Interviewer: A phenylalanine on one of the target's helices sits in the middle of this site. What does it belong to, and what covers it?

Designer: It belongs to an IclR-type helix-turn-helix protein from Pseudomonadota, and a helical minibinder of 75 residues lies over it. The structures and effects I describe are computed rather than measured, so real binding may differ.

Interviewer: The target sequence is: MRAFRGNGRPTLAELARAVDLPHATVLRFLQTLEEEGYAAREDSRWHLTPLVFELGFAAMESLGVTDTVQEILQKLADAYSGTSNLGEANPEGVIIIGRAMAPAERRRLVVMNLRVGSVLPPASALAGGLALAPGQWTRFDYPDSNQVSVAVPVPRAGSRLLSVGISVAAPEVEGNRLEADMVPALQQAAETIAGVIRVGVV

The starting binder is: SEREKKIKKLEEYREEFLEIARLAFSGKASPETKEEARKIVKKVLEEAEKDPEDEEIMKMASLILLDFIILRLFN

Predicted complex (target, then binder):
Amino acid sequence: MRAFRGNGRPTLAELARAVDLPHATVLRFLQTLEEEGYAAREDSRWHLTPLVFELGFAAMESLGVTDTVQEILQKLADAYSGTSNLGEANPEGVIIIGRAMAPAERRRLVVMNLRVGSVLPPASALAGGLALAPGQWTRFDYPDSNQVSVAVPVPRAGSRLLSVGISVAAPEVEGNRLEADMVPALQQAAETIAGVIRVGVV
Amino acid sequence: SEREKKIKKLEEYREEFLEIARLAFSGKASPETKEEARKIVKKVLEEAEKDPEDEEIMKMASLILLDFIILRLFN
């Protein structure tokens, strides 16, 4: 695992000054973070570990990543009158960490409990996207609701395993619209999301 | 209980801090607003240190220090 780069290695004195607290006080909380595996110390300098990225929602929210990613997801949802999701791998499948809906979807909303923090099973497009090689995509059909979900992998952003997908009414993928239009749009969104997340990693 | 009230209050402080951090990360926070965020972190850590044997309180407070370190790295 790789330590944070650049200016991500403050001393205890620098952190204590930044928060205006005694060294002993700040050290106690740094040691708690170290016990939890989120921070490590080398040569009197502290740095964050890759485990920080496994905090999920709270860490991403504190970095503002969700605001920028939300804009990307909203563009996808609007373009296809659907619902877009960003998912991250977890032991039970995939957890939704970002979600956007087109206005028409909000008005037609069937009672569904999916939101940021929901976990989808391995048998879903979003979960399927986690295991795909670059350039691959997957599709799940839901005939009972006349919906189709499509997902692509997000290019590696450190140790995180991510997928981006969209659910649309079945007519949105008729003809060659899926391969000629939607999949490239998802892949472009995935590339952009990967870039945003890499900038947010330190 | 009094402990439960303290935990709820610390959660409220962290939510307030995170809202300010989102503004700061996006470039929308004034210097005064950023100073307010720093004061919240200080207050949370001071309050949590009063119960140093309480693992839950110490972990909750440590997470706001983590968020502060992350914010500092991007600003």

Each design puts substitutions into the best binder so far, the reference. How does R72->L affect the favourability of binding?

Designer: It is predicted to go up, making this the reference. In binder helix 3, the arginine only grazes target A18, whereas leucine rests against target M1 and F4, and neighbouring L73 gains target L48. A nonpolar side chain probably suits those greasy partners better.

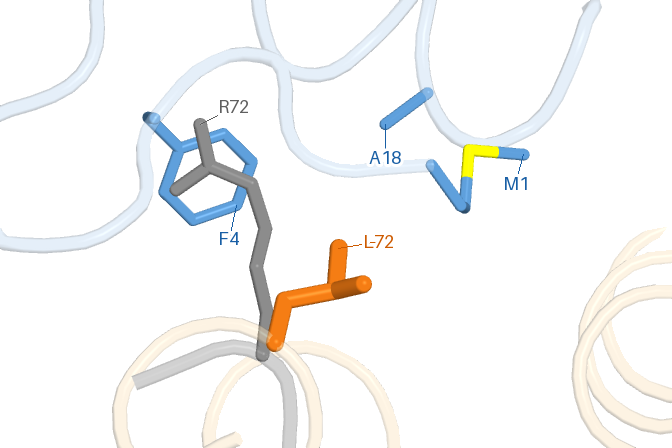
R72->L near target M1, F4 and A18, with the old side chain gray, the new one orange and target residues blue. In every panel, a dashed line is a polar contact in that particular model; the text counts only contacts that most of the models share.

Interviewer: Before I order R22->E + F25->V, does it hurt binding?

Designer: No, it is predicted to be essentially neutral, so the reference stands. The binder shifts position, but neither helix 1 residue holds a steady contact in the reference or the variant.

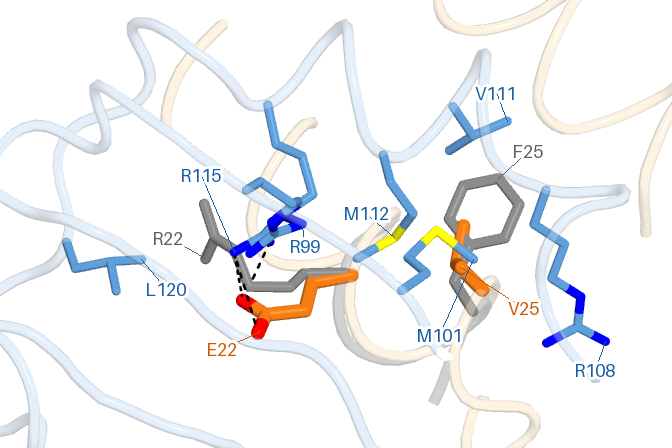
R22->E + F25->V, with target R99, M101, R108 and R115 among the residues drawn.

Interviewer: Rate L45->Y: helps, hurts or neutral?

Designer: It hurts badly in the prediction, and we drop it. The helix 2 leucine nestles against target L21 and F29, while the variant has no reliable placement. Tyrosine may be too bulky there.

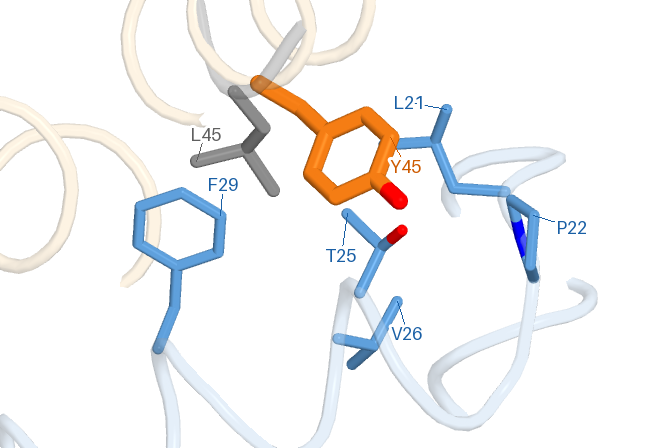
L45->Y overlaid on the reference pose near target L21, T25 and F29.

Interviewer: Is E49->D + F68->Y a weaker or stronger partner?

Designer: Stronger, by prediction, and it becomes the reference. In helix 2, the shorter D49 keeps the hydrogen bond to target T25 and salt bridge to target R28, and adds contact with target F29. In helix 3, Y68 loses target M1 but stays on A18 and V19, adding a hydrogen bond to the A18 backbone that phenylalanine cannot make. Either substitution could be responsible.

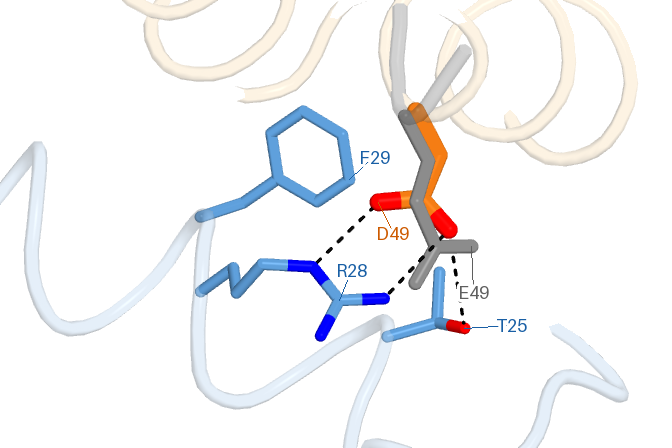
E49->D beside target T25, R28 and F29.

Interviewer: Claim: M58->L + L66->I binds better than the reference. Agree?

Designer: Disagree; it is predicted to bind far worse, so we keep neither. In helix 3, M58 lies on target R28 and F29, and L66 among target L33, Y38, L48 and V52. The variant finds no convincing pose. Both replacements remain hydrophobic, so altered branching may spoil the fit at either position.

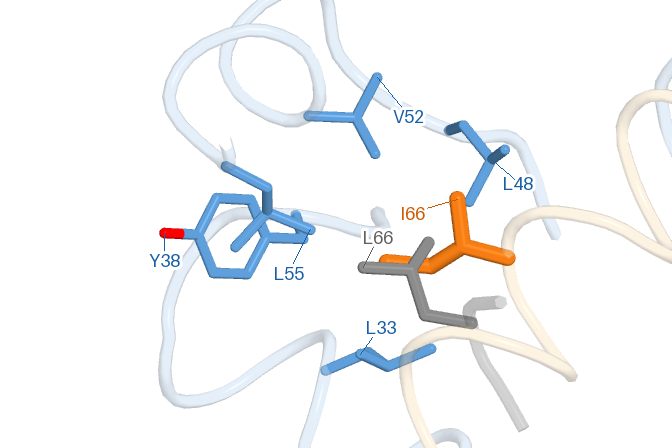
L66->I among target L33, Y38, L48, V52 and L55.

Interviewer: How would R38->L + K42->N change the interaction?

Designer: It is expected to weaken it greatly, and the reference stays. Both original helix 2 residues form salt bridges with target D20, and K42 also hydrogen-bonds to its backbone. The variant cannot be placed with confidence, plausibly because it removes both positive charges facing that aspartate.

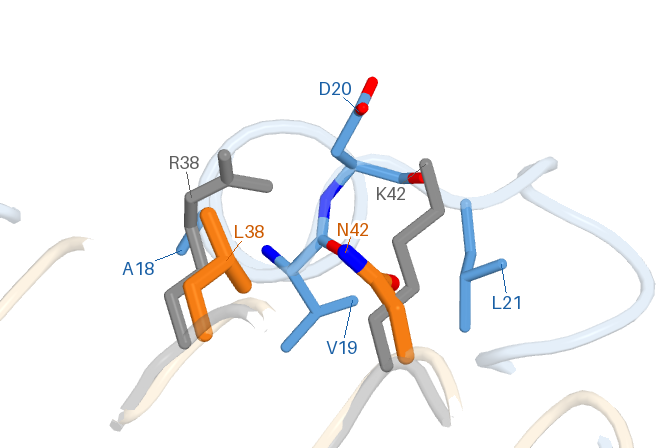
R38->L + K42->N overlaid on the reference pose near target A18, V19, D20 and L21.

Interviewer: What does E46->Q do to the favourability of binding?

Designer: The prediction is about the same, so it is not adopted here. Either side chain leans from helix 2 onto target L21, a contact that apparently needs no charge.

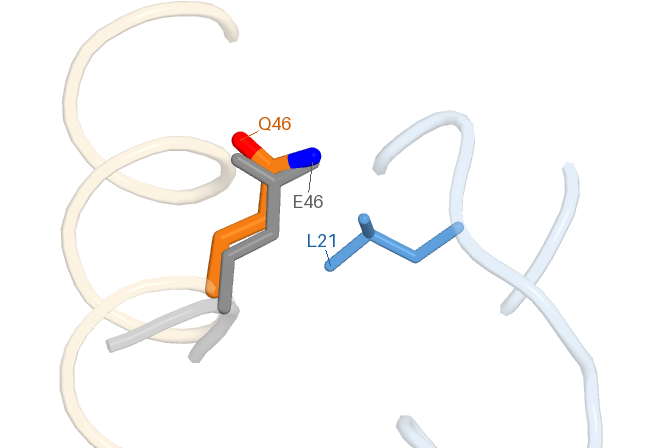
E46->Q next to target L21.

Interviewer: Would ordering L72->K cost me binding?

Designer: Yes, predicted binding suffers heavily, so leucine stays. Lysine still reaches target F4, but binder L73 loses that residue and binder L18 loses target L63. As with the original arginine, a positive charge seems ill suited to this nonpolar spot.

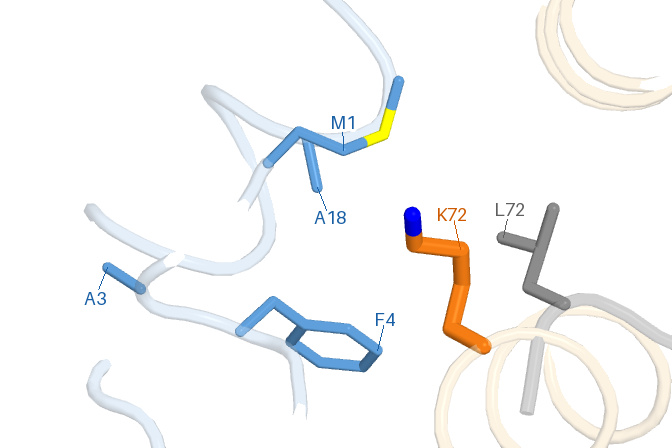
L72->K near target M1, A3, F4 and A18.

Interviewer: Does F25->A + E46->Q + D67->Y help, hurt or do neither?

Designer: It is predicted to help, and all three enter the reference. Alanine gives up most of F25's contact with target L63, G64 and V65, while Q46 stays on target L21. In helix 3, D67 has no steady partner, but tyrosine covers target L55 and L63. Binder L71 also gains target L63, and binder R22 and N75 hydrogen-bond to the backbones of target S62 and L63, respectively. Since E46->Q alone is neutral, the benefit probably comes from one or both of the others.

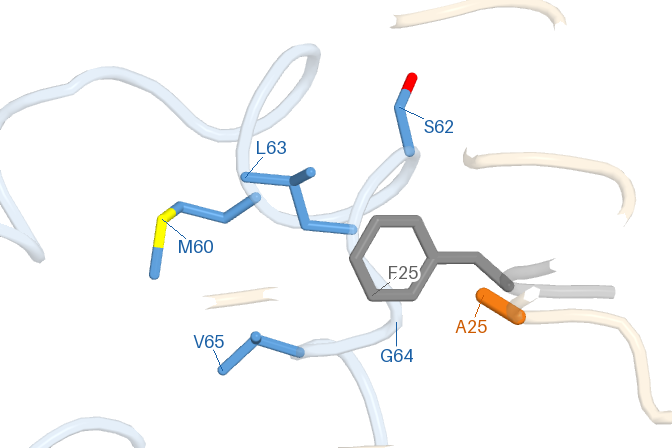
F25->A beside target M60, S62, L63, G64 and V65.

Interviewer: Does L73->Q make a weaker or stronger partner?

Designer: Neither, by prediction, so the reference holds. The leucine, late in helix 3, sits against target L48, while glutamine merely brushes it and several others. That packing appears dispensable.

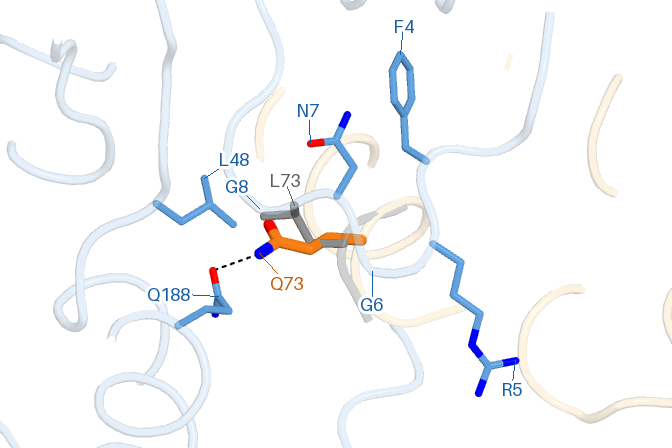
L73->Q near target F4, G8, L48 and Q188.

Interviewer: Suppose I claim K42->Y + L45->R + F74->A is a better binder.

Designer: I disagree; it is predicted to be far worse, and is discarded. No dependable pose emerges. It removes K42's salt bridge to target D20, puts a charge where L45 meets target L21 and F29, and strips the ring that F74 lays on target V65 and T192. Any of these could matter.

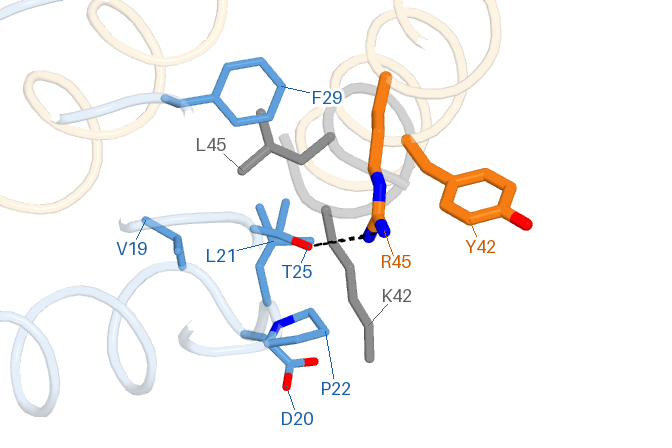
K42->Y + L45->R near target D20, L21 and F29.

Interviewer: How would L66->F alter the interaction?

Designer: It would weaken it sharply, as modelled, so leucine remains. The ring keeps target L33, L48, V52 and L55 but loses Y38. Binder Y67 and L71 leave target L63, binder R22 loses its backbone hydrogen bond, and binder E55 comes close to the like-charged target E36. The larger side chain seems to disturb how the whole binder sits.

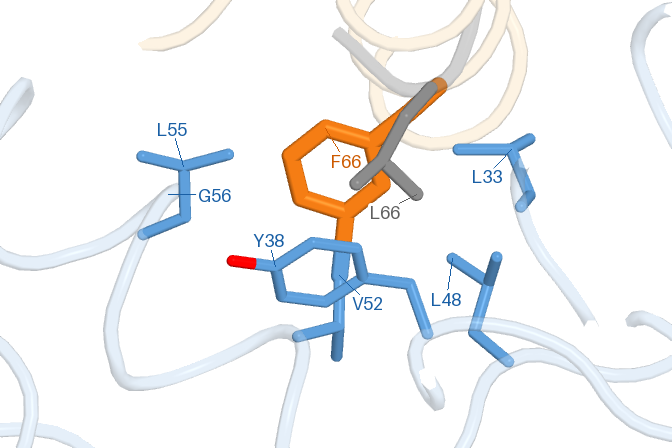
L66->F among target L33, Y38, L48, V52 and L55.

Interviewer: How does the favourability of binding respond to A25->Q + S62->W?

Designer: Predicted favourability falls steeply, and neither is kept. Binder S62, in helix 3, hydrogen-bonds to the target F29 backbone and fits against target T32 and L33, while binder A25 only skims the target. The variant has no trustworthy pose. I suspect tryptophan cannot fit the serine's space, though the glutamine may contribute.

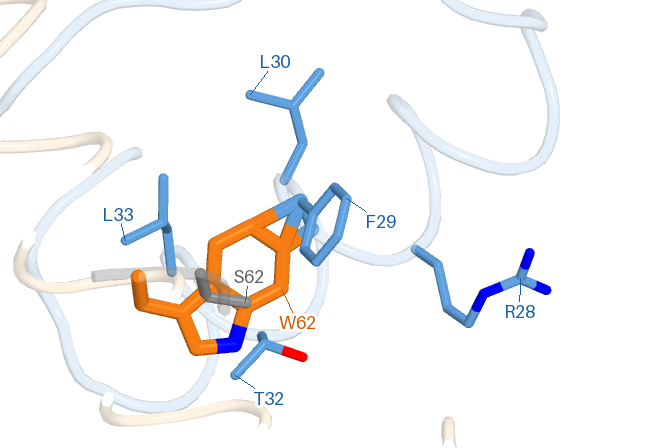
S62->W beside target F29, T32 and L33.

Interviewer: Before L72->W goes on the order sheet, does it hurt?

Designer: Yes, severely in the prediction, so we retain leucine. Tryptophan loses target F4 and finds no steady replacement. The binder shifts, with its L65 leaving target F29 and its Y67 leaving target L55. Size apparently matters here as well as hydrophobicity.

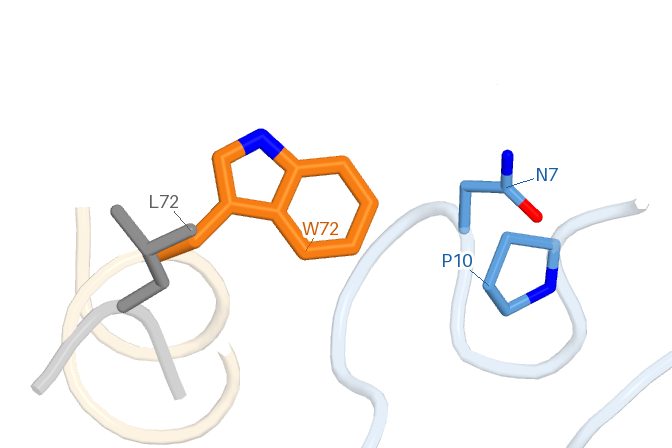
L72->W near target N7 and P10.

Interviewer: Your rating for E53->G + L71->F?

Designer: Neutral, as computed, leaving the reference unchanged. Position 53, in a binder loop, has no steady contact either way. F71 has a looser hold on target L63 than leucine does, but binder F17 gains that residue and binder S62 packs against target F29, perhaps compensating.

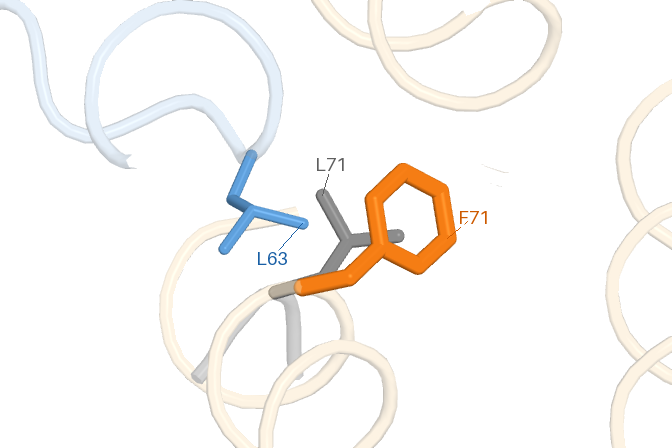
L71->F next to target L63.

Interviewer: Is Y67->I weaker or stronger?

Designer: Much weaker, by prediction, so tyrosine stays. Isoleucine keeps target L63 but loses L55. Binder L65 also loses target F29, binder L66 loses target V52, and binder R22 loses its backbone hydrogen bond. The ring's reach across both target leucines probably steadies the interface.

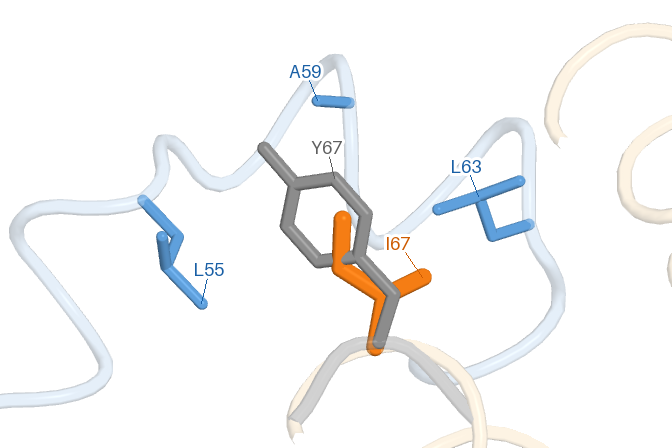
Y67->I near target L55, A59 and L63.

Interviewer: Claim: R38->P + K42->L + L73->E beats the reference. Agree?

Designer: Disagree; predicted binding is far worse, and none is adopted. Both salt bridges to target D20 vanish: P38 has no steady contact and L42 keeps only target L21. E73 trades target L48 for G8, and binder Y68 loses its hydrogen bond. The missing charges are likely culprits, though proline may also distort helix 2.

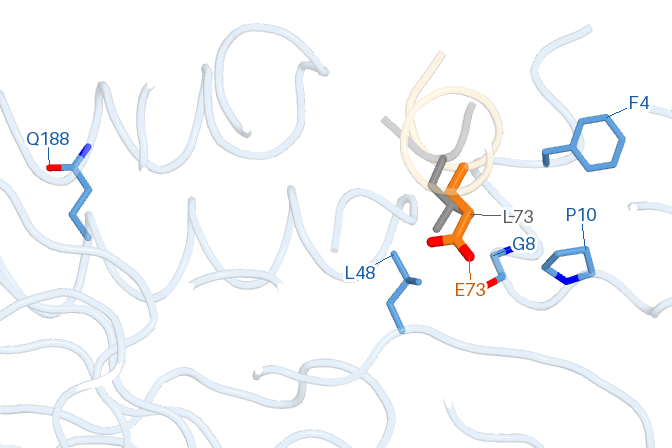
L73->E near target F4, G8, P10, L48 and Q188.

Interviewer: Which design comes out best?

Designer: The one carrying F25->A + E46->Q + E49->D + D67->Y + F68->Y + R72->L. It is predicted to bind far better than the start, with a confidently modelled interface.

Its sequence is: SEREKKIKKLEEYREEFLEIARLAASGKASPETKEEARKIVKKVLQEADKDPEDEEIMKMASLILLYYIILLLFN

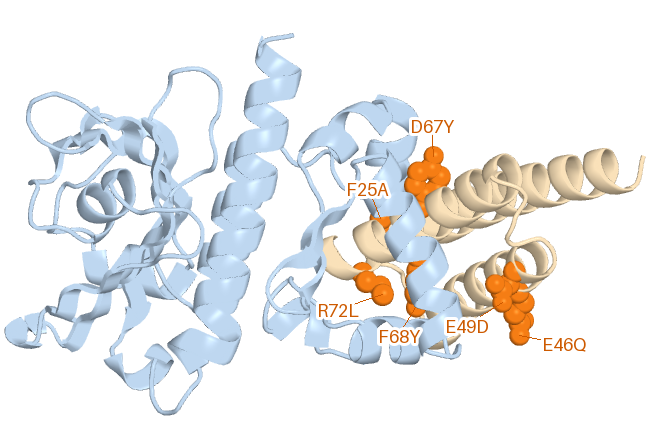
The final complex, with the target pale blue, the binder pale orange and side chains that differ from the start as orange spheres.

Interviewer: What does this target want from a binder?

Designer: The predictions favor a closely fitted hydrophobic core. Binder L45, M58 and L65 surround target F29, with a small serine at binder 62 bonding to its backbone, and binder L66 fills the patch around target L33 and L48. They also favor tyrosine at binder 67 spanning target L55 and L63, and leucine at binder 72 against target F4.

Around that core, the favored designs keep positive charges at binder 38 and 42 for target D20, an acid at binder 49 for target R28, and binder Y68 bonding to the target A18 backbone, though none of these is tested alone. Binder positions 46 and 73 tolerate glutamine. The predictions argue against bulky rings at binder 45, 66 and 72, and probably 62, against a positive charge at 72, and against leaving target D20 unpaired.